Recognition of TusB by a designed minibinder

A tryptophan on one helix marked the chosen site on the sulfurtransferase complex subunit TusB, from Oceanospirillaceae. Near it lay a C-terminal strand and a cluster of acidic side chains. All structures and binding effects described here were computed, and none was measured in a laboratory.

Target sequence: MIVHTLFSDSPDTLSQVVAALLPGDVVLLAGDGCYQNARAKQVTPDADLFMLIEDARVRGVNDATARLISDTEWVTLTAESQQVMSWF

Starting binder, 77 residues: SLILIYDNKPGTLTIKDDNNTPVETYDPPPDPPDSEEERKYLLYLHFFMILEIIKKNKKSDPRYEKLRETAKEIFLQ

A model of the two together, with the target as the first chain:
Amino acid sequence: MIVHTLFSDSPDTLSQVVAALLPGDVVLLAGDGCYQNARAKQVTPDADLFMLIEDARVRGVNDATARLISDTEWVTLTAESQQVMSWF
Amino acid sequence: SLILIYDNKPGTLTIKDDNNTPVETYDPPPDPPDSEEERKYLLYLHFFMILEIIKKNKKSDPRYEKLRETAKEIFLQ
């Protein structure tokens, strides 16, 4: 399982994540990536989609369909993964 | 765009540019301790590198200090 953490609000970067996504991988929206919540759900319908609650809060993202996770849950997810790819 | 890659085994961090070319690689410390101490070090380094990249791309992000605090909690626990 690879965790793909998207820090960018660029649709091109999200497209790169989609191209690298493998079955069983997850997508984590972080930083400005939180603004891509709706697009990520549309283009990765079969992937588990997570979002950092603190990044969503400071950006006023209130329509998240992604599962909100804490910073502690982020650390756990990182520690349990085989690989994390963070896209900036 | 930059891609920070954390490989949990063998415990490496890699930064790649848009050309998929490694820019920087961080190996585990020499003479590694048991796997738990090695994992704590690499987890800290991974989050530290995220903070440095965010700082470079965004001058003022209150999130930066929160992530730093979280990394400290990992090493204090």
């Amino acid at each position: 399982m690879i965790v793909h953490t998207l820090f960018s609000d660029s649709p091109d970067t999200l497209s790169q994540v989609v191209a690298a996504l493998l079955p069983g991988d997850v997508v984590l929206l972080a930083g400005d990536g939180c603004y891509q919540n709706a697009r990520a759900k549309q283009v990765t319908p079969d992937a588990d989609l997570f979002m950092l609650i603190e990044d969503a809060r400071v950006r006023g993202v209130n329509d998240a369909t992604a599962r909100l996770i804490s910073d502690t849950e982020w650390v756990t997810l990182t520690a349990e993964s085989q690989q994390v790819m963070s896209w900036f | 765009s930059l891609i920070l890659i954390y490989d949990n085994k063998p415990g490496t961090l890699t930064i790649k540019d848009d050309n998929n070319t490694p820019v920087e690689t961080y190996d585990p410390p020499p003479d590694p301790p048991d796997s738990e101490e090695e994992r704590k070090y690499l987890l800290y380094l991974h989050f530290f590198m995220i903070l440095e990249i965010i700082k470079k791309n965004k001058k003022s992000d209150p999130r930066y200090e929160k992530l730093r605090e979280t990394a400290k909690e990992i090493f204090l626990q």

The binder's first strand paired with target residues Q82 to F88. Its two helices covered target W74 and its neighbors and reached toward target D32, D55 and D71. Each mutant was built on, and compared with, the best design so far, called the baseline. All changes were in the binder.

1. L2S/N8Y/F47I/T70L was a large loss for predicted binding. No reliable complex emerged. Binder L2 and N8 had held opposite ends of the strand pairing, F47 had rested on target W74, V75 and T78, and T70 had touched target D71. With several regions altered together, no single change could be blamed.

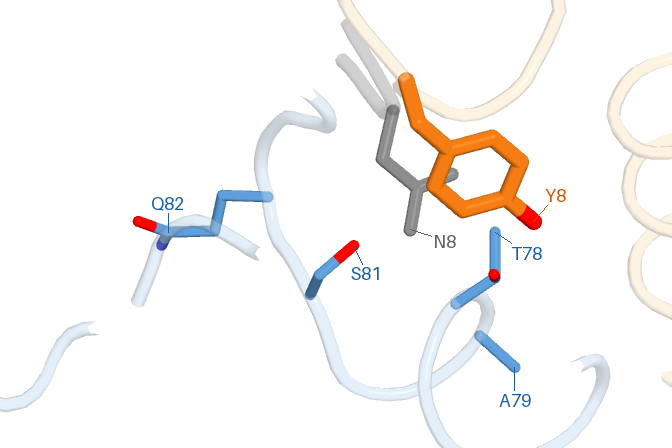
N8Y near target T78, A79, S81 and Q82, with the old side chain gray, the new one orange and target residues blue, as in all close-ups. These views use one predicted model apiece and draw its polar contacts as dashes; only those that persist from model to model count as bonds in the text.

2. The S1Y/I5W/I53F/I74V mutant was predicted to bind far less tightly than the baseline. Its placement was uncertain. Binder S1 had scarcely met the target, whereas I5 had lain against target Q83 and M85, I53 against target F88, and I74 against target V75. Crowding by the new aromatic rings was one possible cause.

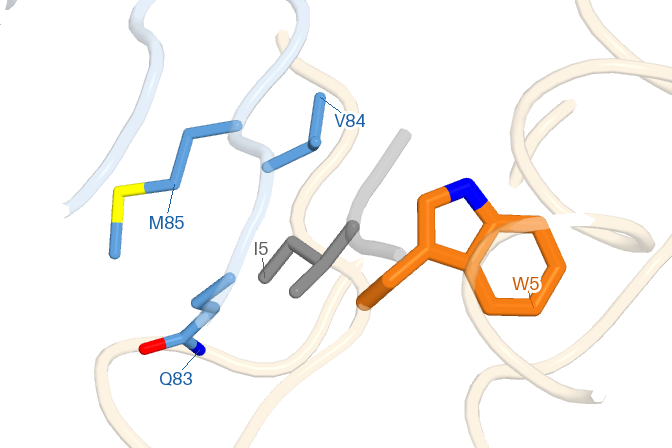
I5W beside target Q83, V84 and M85.

3. By the model's reckoning, Y6M/P10K/L43Y/I74Y made a stronger binder, and it became the baseline. On the first helix, binder Y43 touched target A79 as leucine had, and added a hydrogen bond to its backbone, something leucine's side chain cannot do. That bond plausibly contributed, though it was not tested alone. Binder M6 kept its contacts with target T78 and V84, Y74 still met target V75, and loop position 10 stayed out of contact.

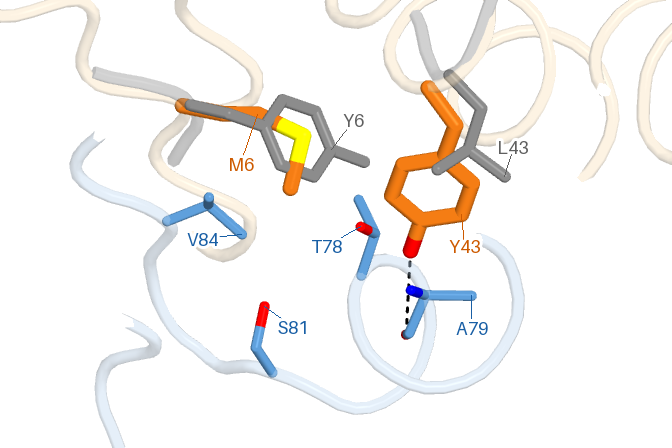
Y6M and L43Y with target T78, A79, S81 and V84.

4. With L4I/F47R/Y64E/Y74Q, the computed result was impaired binding. Binder R47 kept target W74 but lost V75 and T78, suggesting that a charged chain suited this largely nonpolar patch poorly. Binder E64 gave up the tyrosine's contacts with target F7, G31 and D55, and Q74 only grazed target V75. Binder I4 preserved the strand pairing and gained contact with target F88.

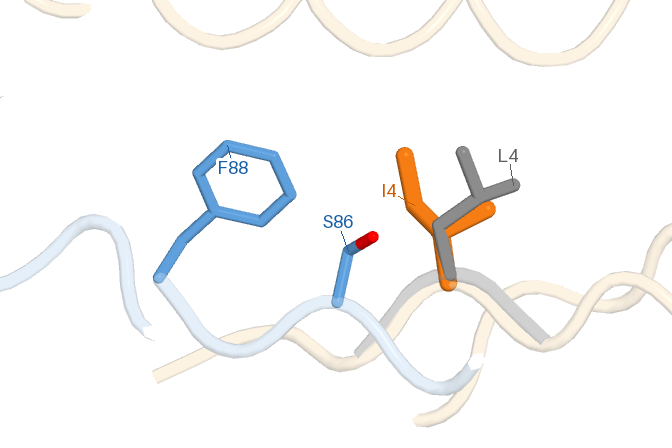
L4I beside target S86 and F88.

5. Introducing I3L/N8A/I53V/N57Q raised predicted affinity, and all four changes were carried forward. Binder A8 lost a hydrogen bond to target S81 but stayed paired with Q82. Binder Y43 now bonded to the backbone of target S81, perhaps using room the asparagine had vacated. Binder L3 and V53 kept their predecessors' contacts, while the longer Q57 reached target F88. Elsewhere, binder K59 formed a salt bridge with target D32, and Y74 reached target T76.

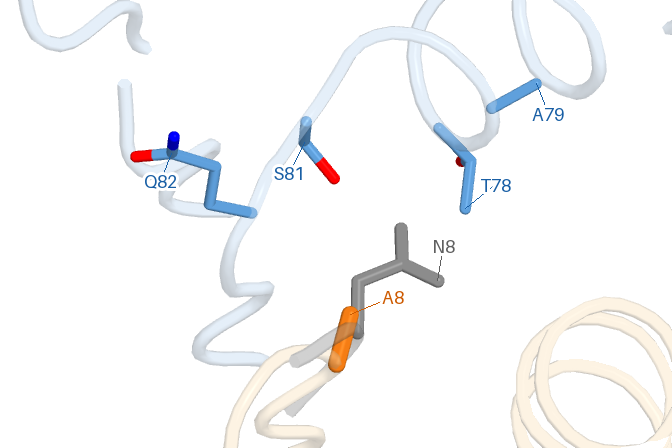
N8A near target T78, A79, S81 and Q82.

6. Modelled binding after Q57K/Y64W was weaker. On the second helix, binder W64 lay against target F7 and W74 but lacked the tyrosine's hydrogen bond to target D55, and K57 made only glancing contact with target F88. Added aromatic surface apparently did not make up for what was lost.

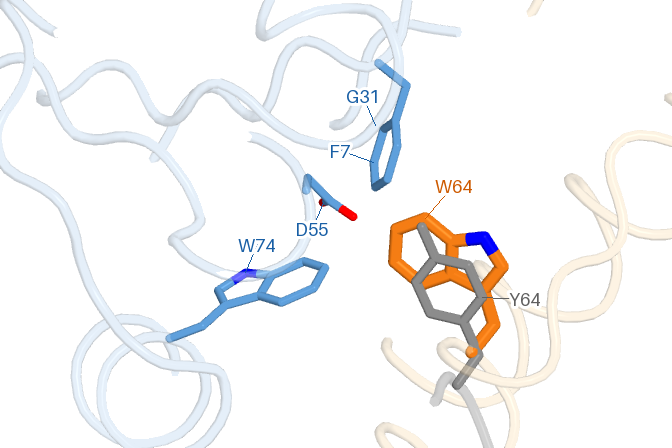
Y64W among target F7, G31, D55 and W74.

7. Y43D/F47L/V53F/Q57M amounted to a large predicted loss for binding. The complex could not be modelled with confidence. The mutant removed both binder rings that had covered target T78, those of Y43 and F47, and altered two neighbors of target F88. Phenylalanine at binder position 53 had also accompanied the loss in mutant 2.

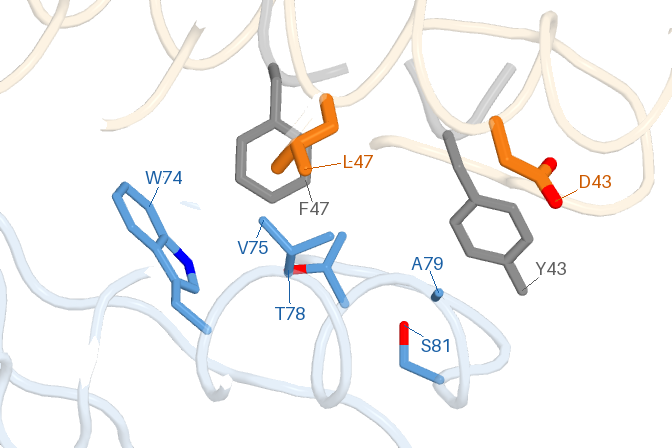
F47L and Y43D with target W74, V75, T78, A79 and S81.

8. The L2K/M6F/K9N/Y43A mutant was expected to bind less tightly than the baseline. Binder A43 was too short to reach target A79 or S81 and hardly met T78, a likely cost. Binder K2 kept its backbone bond to target F88 but lost the packing against it. Binder F6 engaged target V84 as methionine had, and position 9 stayed peripheral.

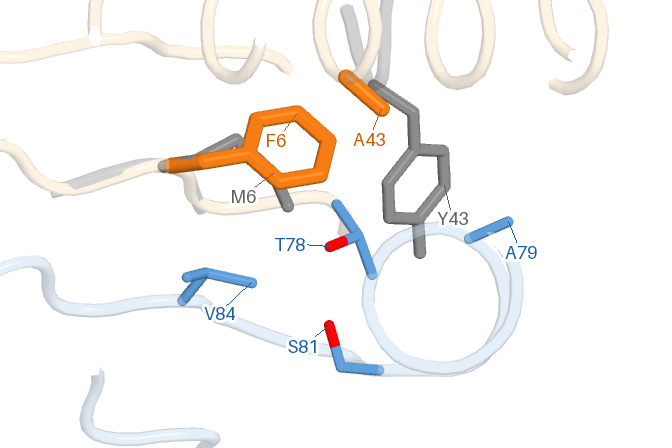
M6F and Y43A with target T78, A79, S81 and V84.

9. The model rated I5Y/A8L/R63I/Y64H about as good as the baseline, which was retained. Binder I63 exchanged salt bridges with target D55 and D71 for packing against E54, D55 and V58. Binder H64 hydrogen-bonded to both target aspartates, possibly compensating. On the strand, binder Y5 added a hydrogen bond to target Q83, and the nearby L8 behaved like alanine.

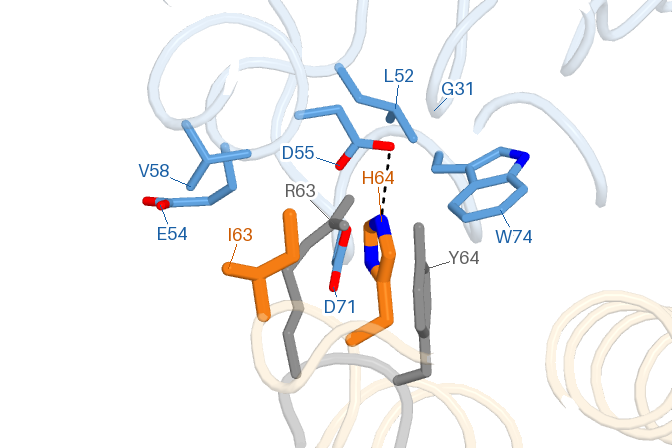
R63I and Y64H with target G31, L52, E54, D55, V58, D71 and W74.

10. When the binder received D7F/Y74V, severe impairment was predicted. No dependable binding mode remained. Binder Y74 had spanned target V75, T76 and A79, a stretch that valine was probably too small to cover. Binder D7 had only brushed target Q82 and Q83, but its replacement could not be excluded as the cause.

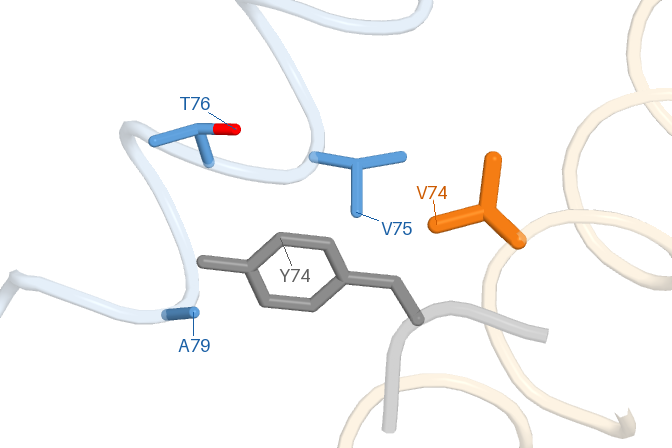
Y74V beside target V75, T76 and A79.

11. Introducing L2K/M6Y/A8N/L42A sharply lowered computed affinity. Binder N8 regained hydrogen bonds to the backbone of target A79 and S81, but K2 and Y6 kept only their backbone pairing, losing packing on target F88 and V84. Binder position 42 made no lasting contact in either form. Elsewhere, binder I50 left target F88, Y64 left target D55, and Y74 left target T76. These scattered losses only partly explained so large a fall.

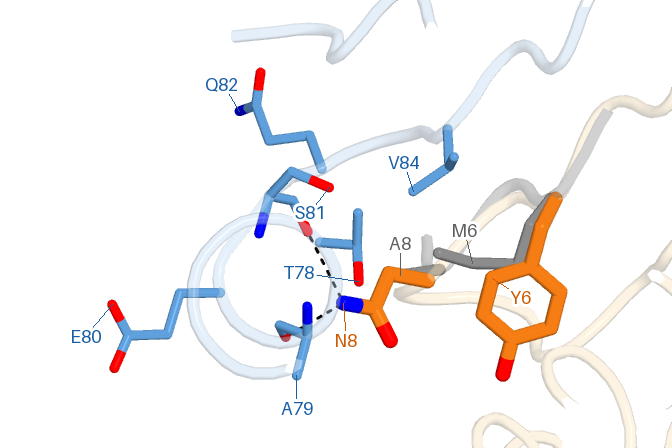
A8N and M6Y with target T78, A79, E80, S81, Q82 and V84.

12. Predicted binding after H46N/I50M/L67V/Y74K was weaker. Binder K74 touched target V75 but, lacking the broad ring, missed T76 and A79. Binder M50 made only faint contacts where isoleucine had sat among target F7, W74 and F88, and N46 lost target V84. Binder V67 kept leucine's contacts with target D71 and W74.

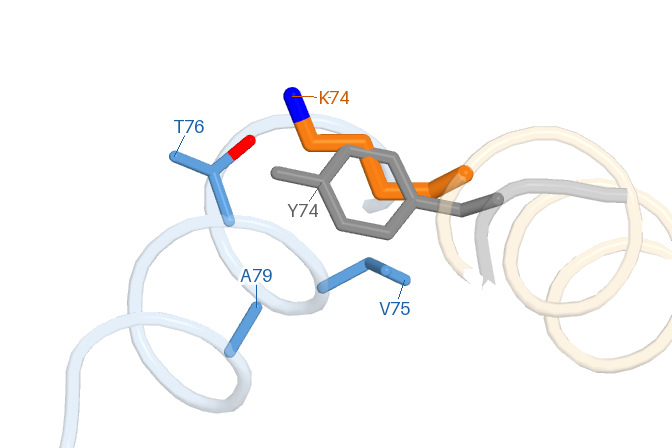
Y74K beside target V75, T76 and A79.

13. D7A/Q57L represented a large loss for modelled binding. The binder had no trustworthy position on the target. The earlier contacts, binder D7 skimming target Q82 and Q83 and Q57 touching target F88, did not explain this. Together with mutant 10, the result hinted that the aspartate mattered more than its contacts implied.

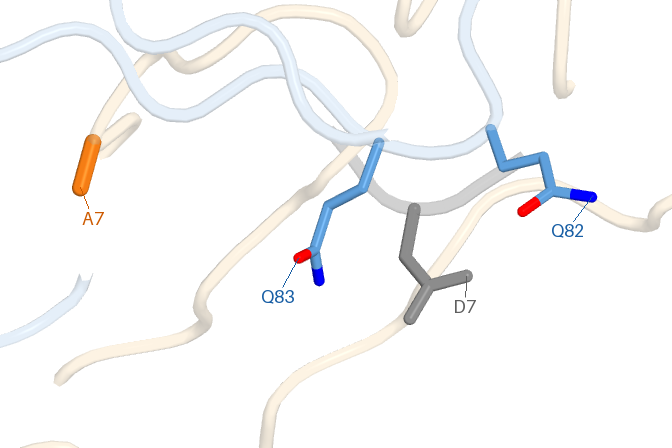
D7A near target Q82 and Q83, with the mutant overlaid on the baseline's pose.

14. The S1G/I50M/R63Q/L67V mutant was computed to bind about as tightly as the baseline, and was not adopted. Here binder M50 kept target F7, W74 and F88, so methionine could evidently fit. Binder Q63 lost the salt bridges to target D55 and D71, which again seemed dispensable in combination with other changes. Binder V67 kept its contacts, and G1 remained marginal.

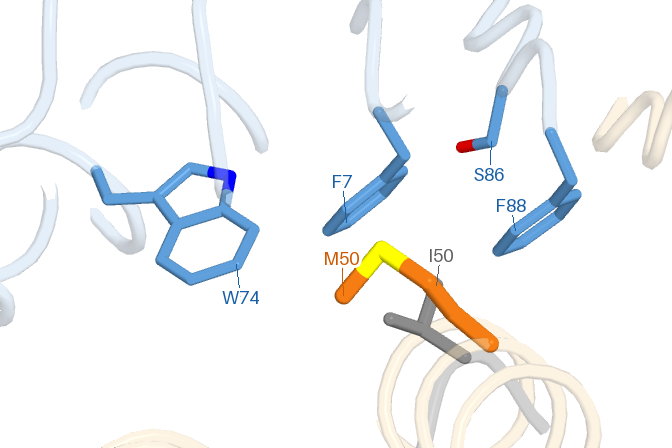
I50M among target F7, W74, S86 and F88.

15. In the model's estimate, L2K/M6Y/Y43A/I50M made a weaker binder than the baseline. Binder K2, Y6 and M50 all preserved their predecessors' contacts, whereas A43 lost target T78, A79 and S81. Removal of the tyrosine was therefore the likeliest cause, consistent with mutant 8.

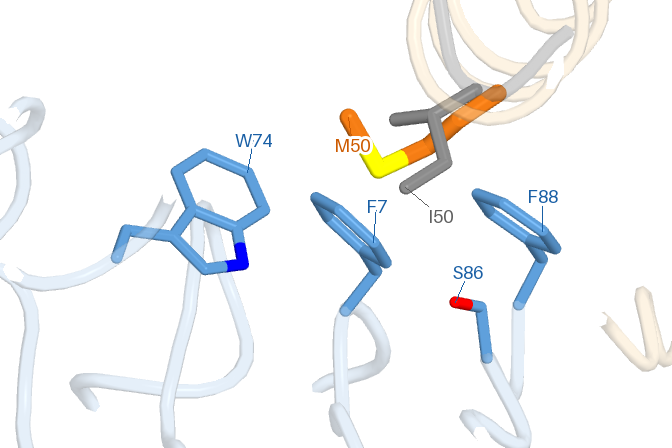
I50M with target F7, W74, S86 and F88.

16. The pair H46N/L67V enhanced predicted binding and gave a new baseline. Binder N46 still touched target V84, and V67 still touched target D71 and W74. Nearby, binder R63 gained packing on target D71 and Y64 on target W74, so the smaller side chains may have let their neighbors settle closer. Both changes had appeared in mutant 12, which turned suspicion there toward Y74K, alone or with I50M.

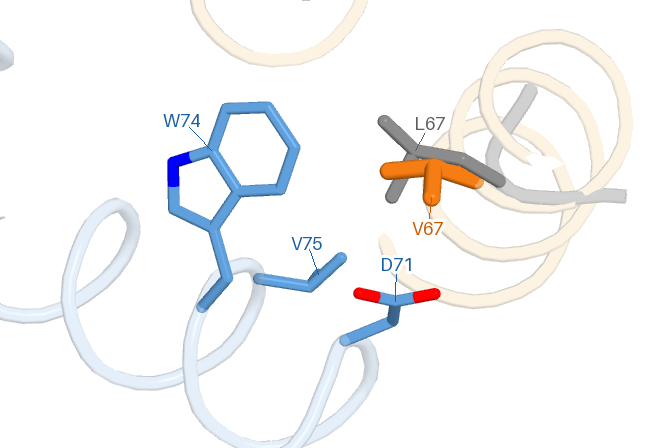
L67V beside target D71, W74 and V75.

17. Introducing F47M/I54V/Q57R/F75Y greatly lowered expected affinity. Binder M47 kept target W74 and V75 but lost T78, V54 shifted from target F7 to F88, and Y75 lost the phenylalanine's contacts with target V75 and A79. Binder R57 found no steady partner, and the bond from Y43 to target S81 disappeared. Thinner coverage of the target helix was a plausible cause.

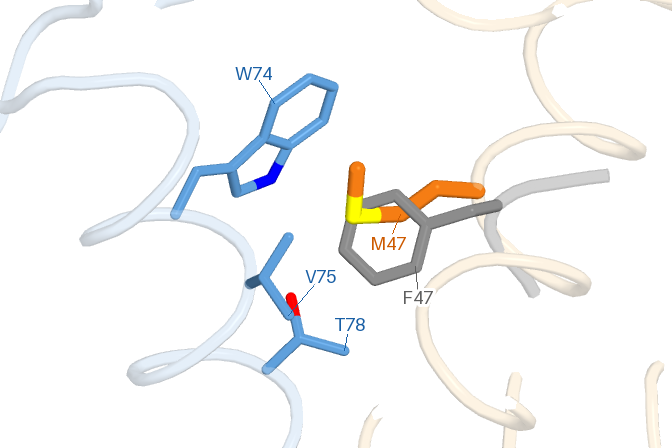
F47M against target W74, V75 and T78.

18. Computed binding after Y43A/N46H/T70I/Y74F was weaker. Binder A43 again gave up target A79 and S81, and F74, lacking the hydroxyl, kept target V75 and A79 but lost T76. A new hydrogen bond from binder H46 to target S86 and packing of I70 on target V75 apparently could not compensate.

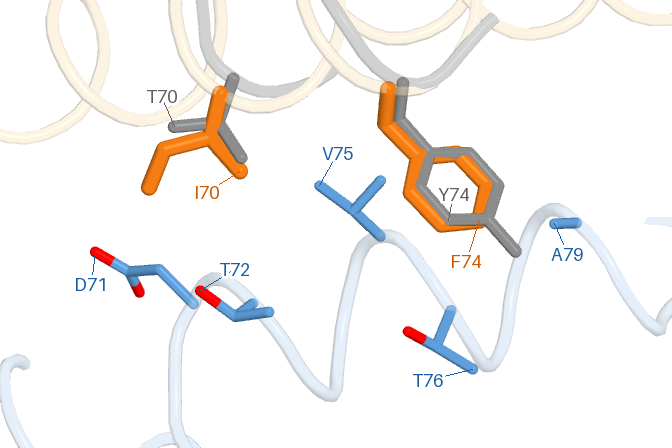
Y74F and T70I with target D71, T72, V75, T76 and A79.

The best design overall was mutant 16, which accumulated the changes of mutants 3, 5 and 16. It was predicted to bind far better than the starting binder, with a confidently modelled interface.

Final sequence: SLLLIMDAKKGTLTIKDDNNTPVETYDPPPDPPDSEEERKYLYYLNFFMILEVIKKQKKSDPRYEKVRETAKEYFLQ

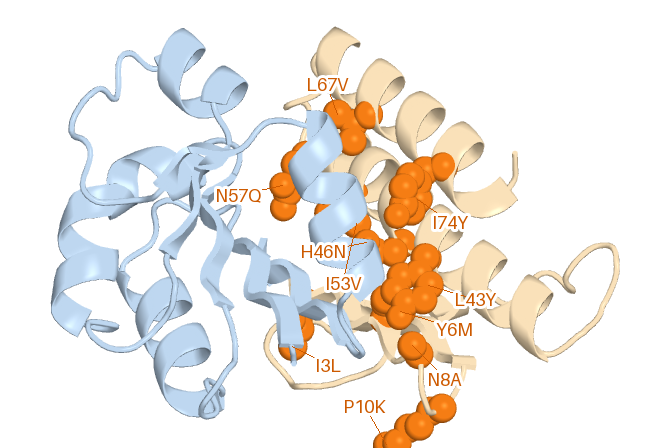
The final complex, with the target pale blue, the binder pale orange and side chains differing from the start shown as orange spheres.

The predictions favored a binder paired through its backbone, at positions 2, 4, 6 and 8, with target F88, S86, V84 and Q82. Nonpolar side chains suited this strand, apart from binder D7, which finally hydrogen-bonded to target Q83. Over the target helix they favored aromatic rings: binder F47 on target W74, V75 and T78, Y43 bonded to the target backbone at S81, and Y74 and F75 around target V75 and A79. Aliphatic residues at binder positions 50, 53 and 54 suited target F7 and F88, while the smaller N46 and V67 were favored as a pair.

At the acidic edge, the predictions favored a hydrogen-bonding ring at binder position 64, facing target D55, with tyrosine retained and histidine tolerated. Binder K59 and R63 supplied salt bridges, although R63 appeared replaceable. The changes to avoid were replacing binder L2, D7 or F47, shrinking Y43 or Y74, and placing phenylalanine at position 53. Each recurred only in mutants with poorer predicted binding, though always alongside other changes.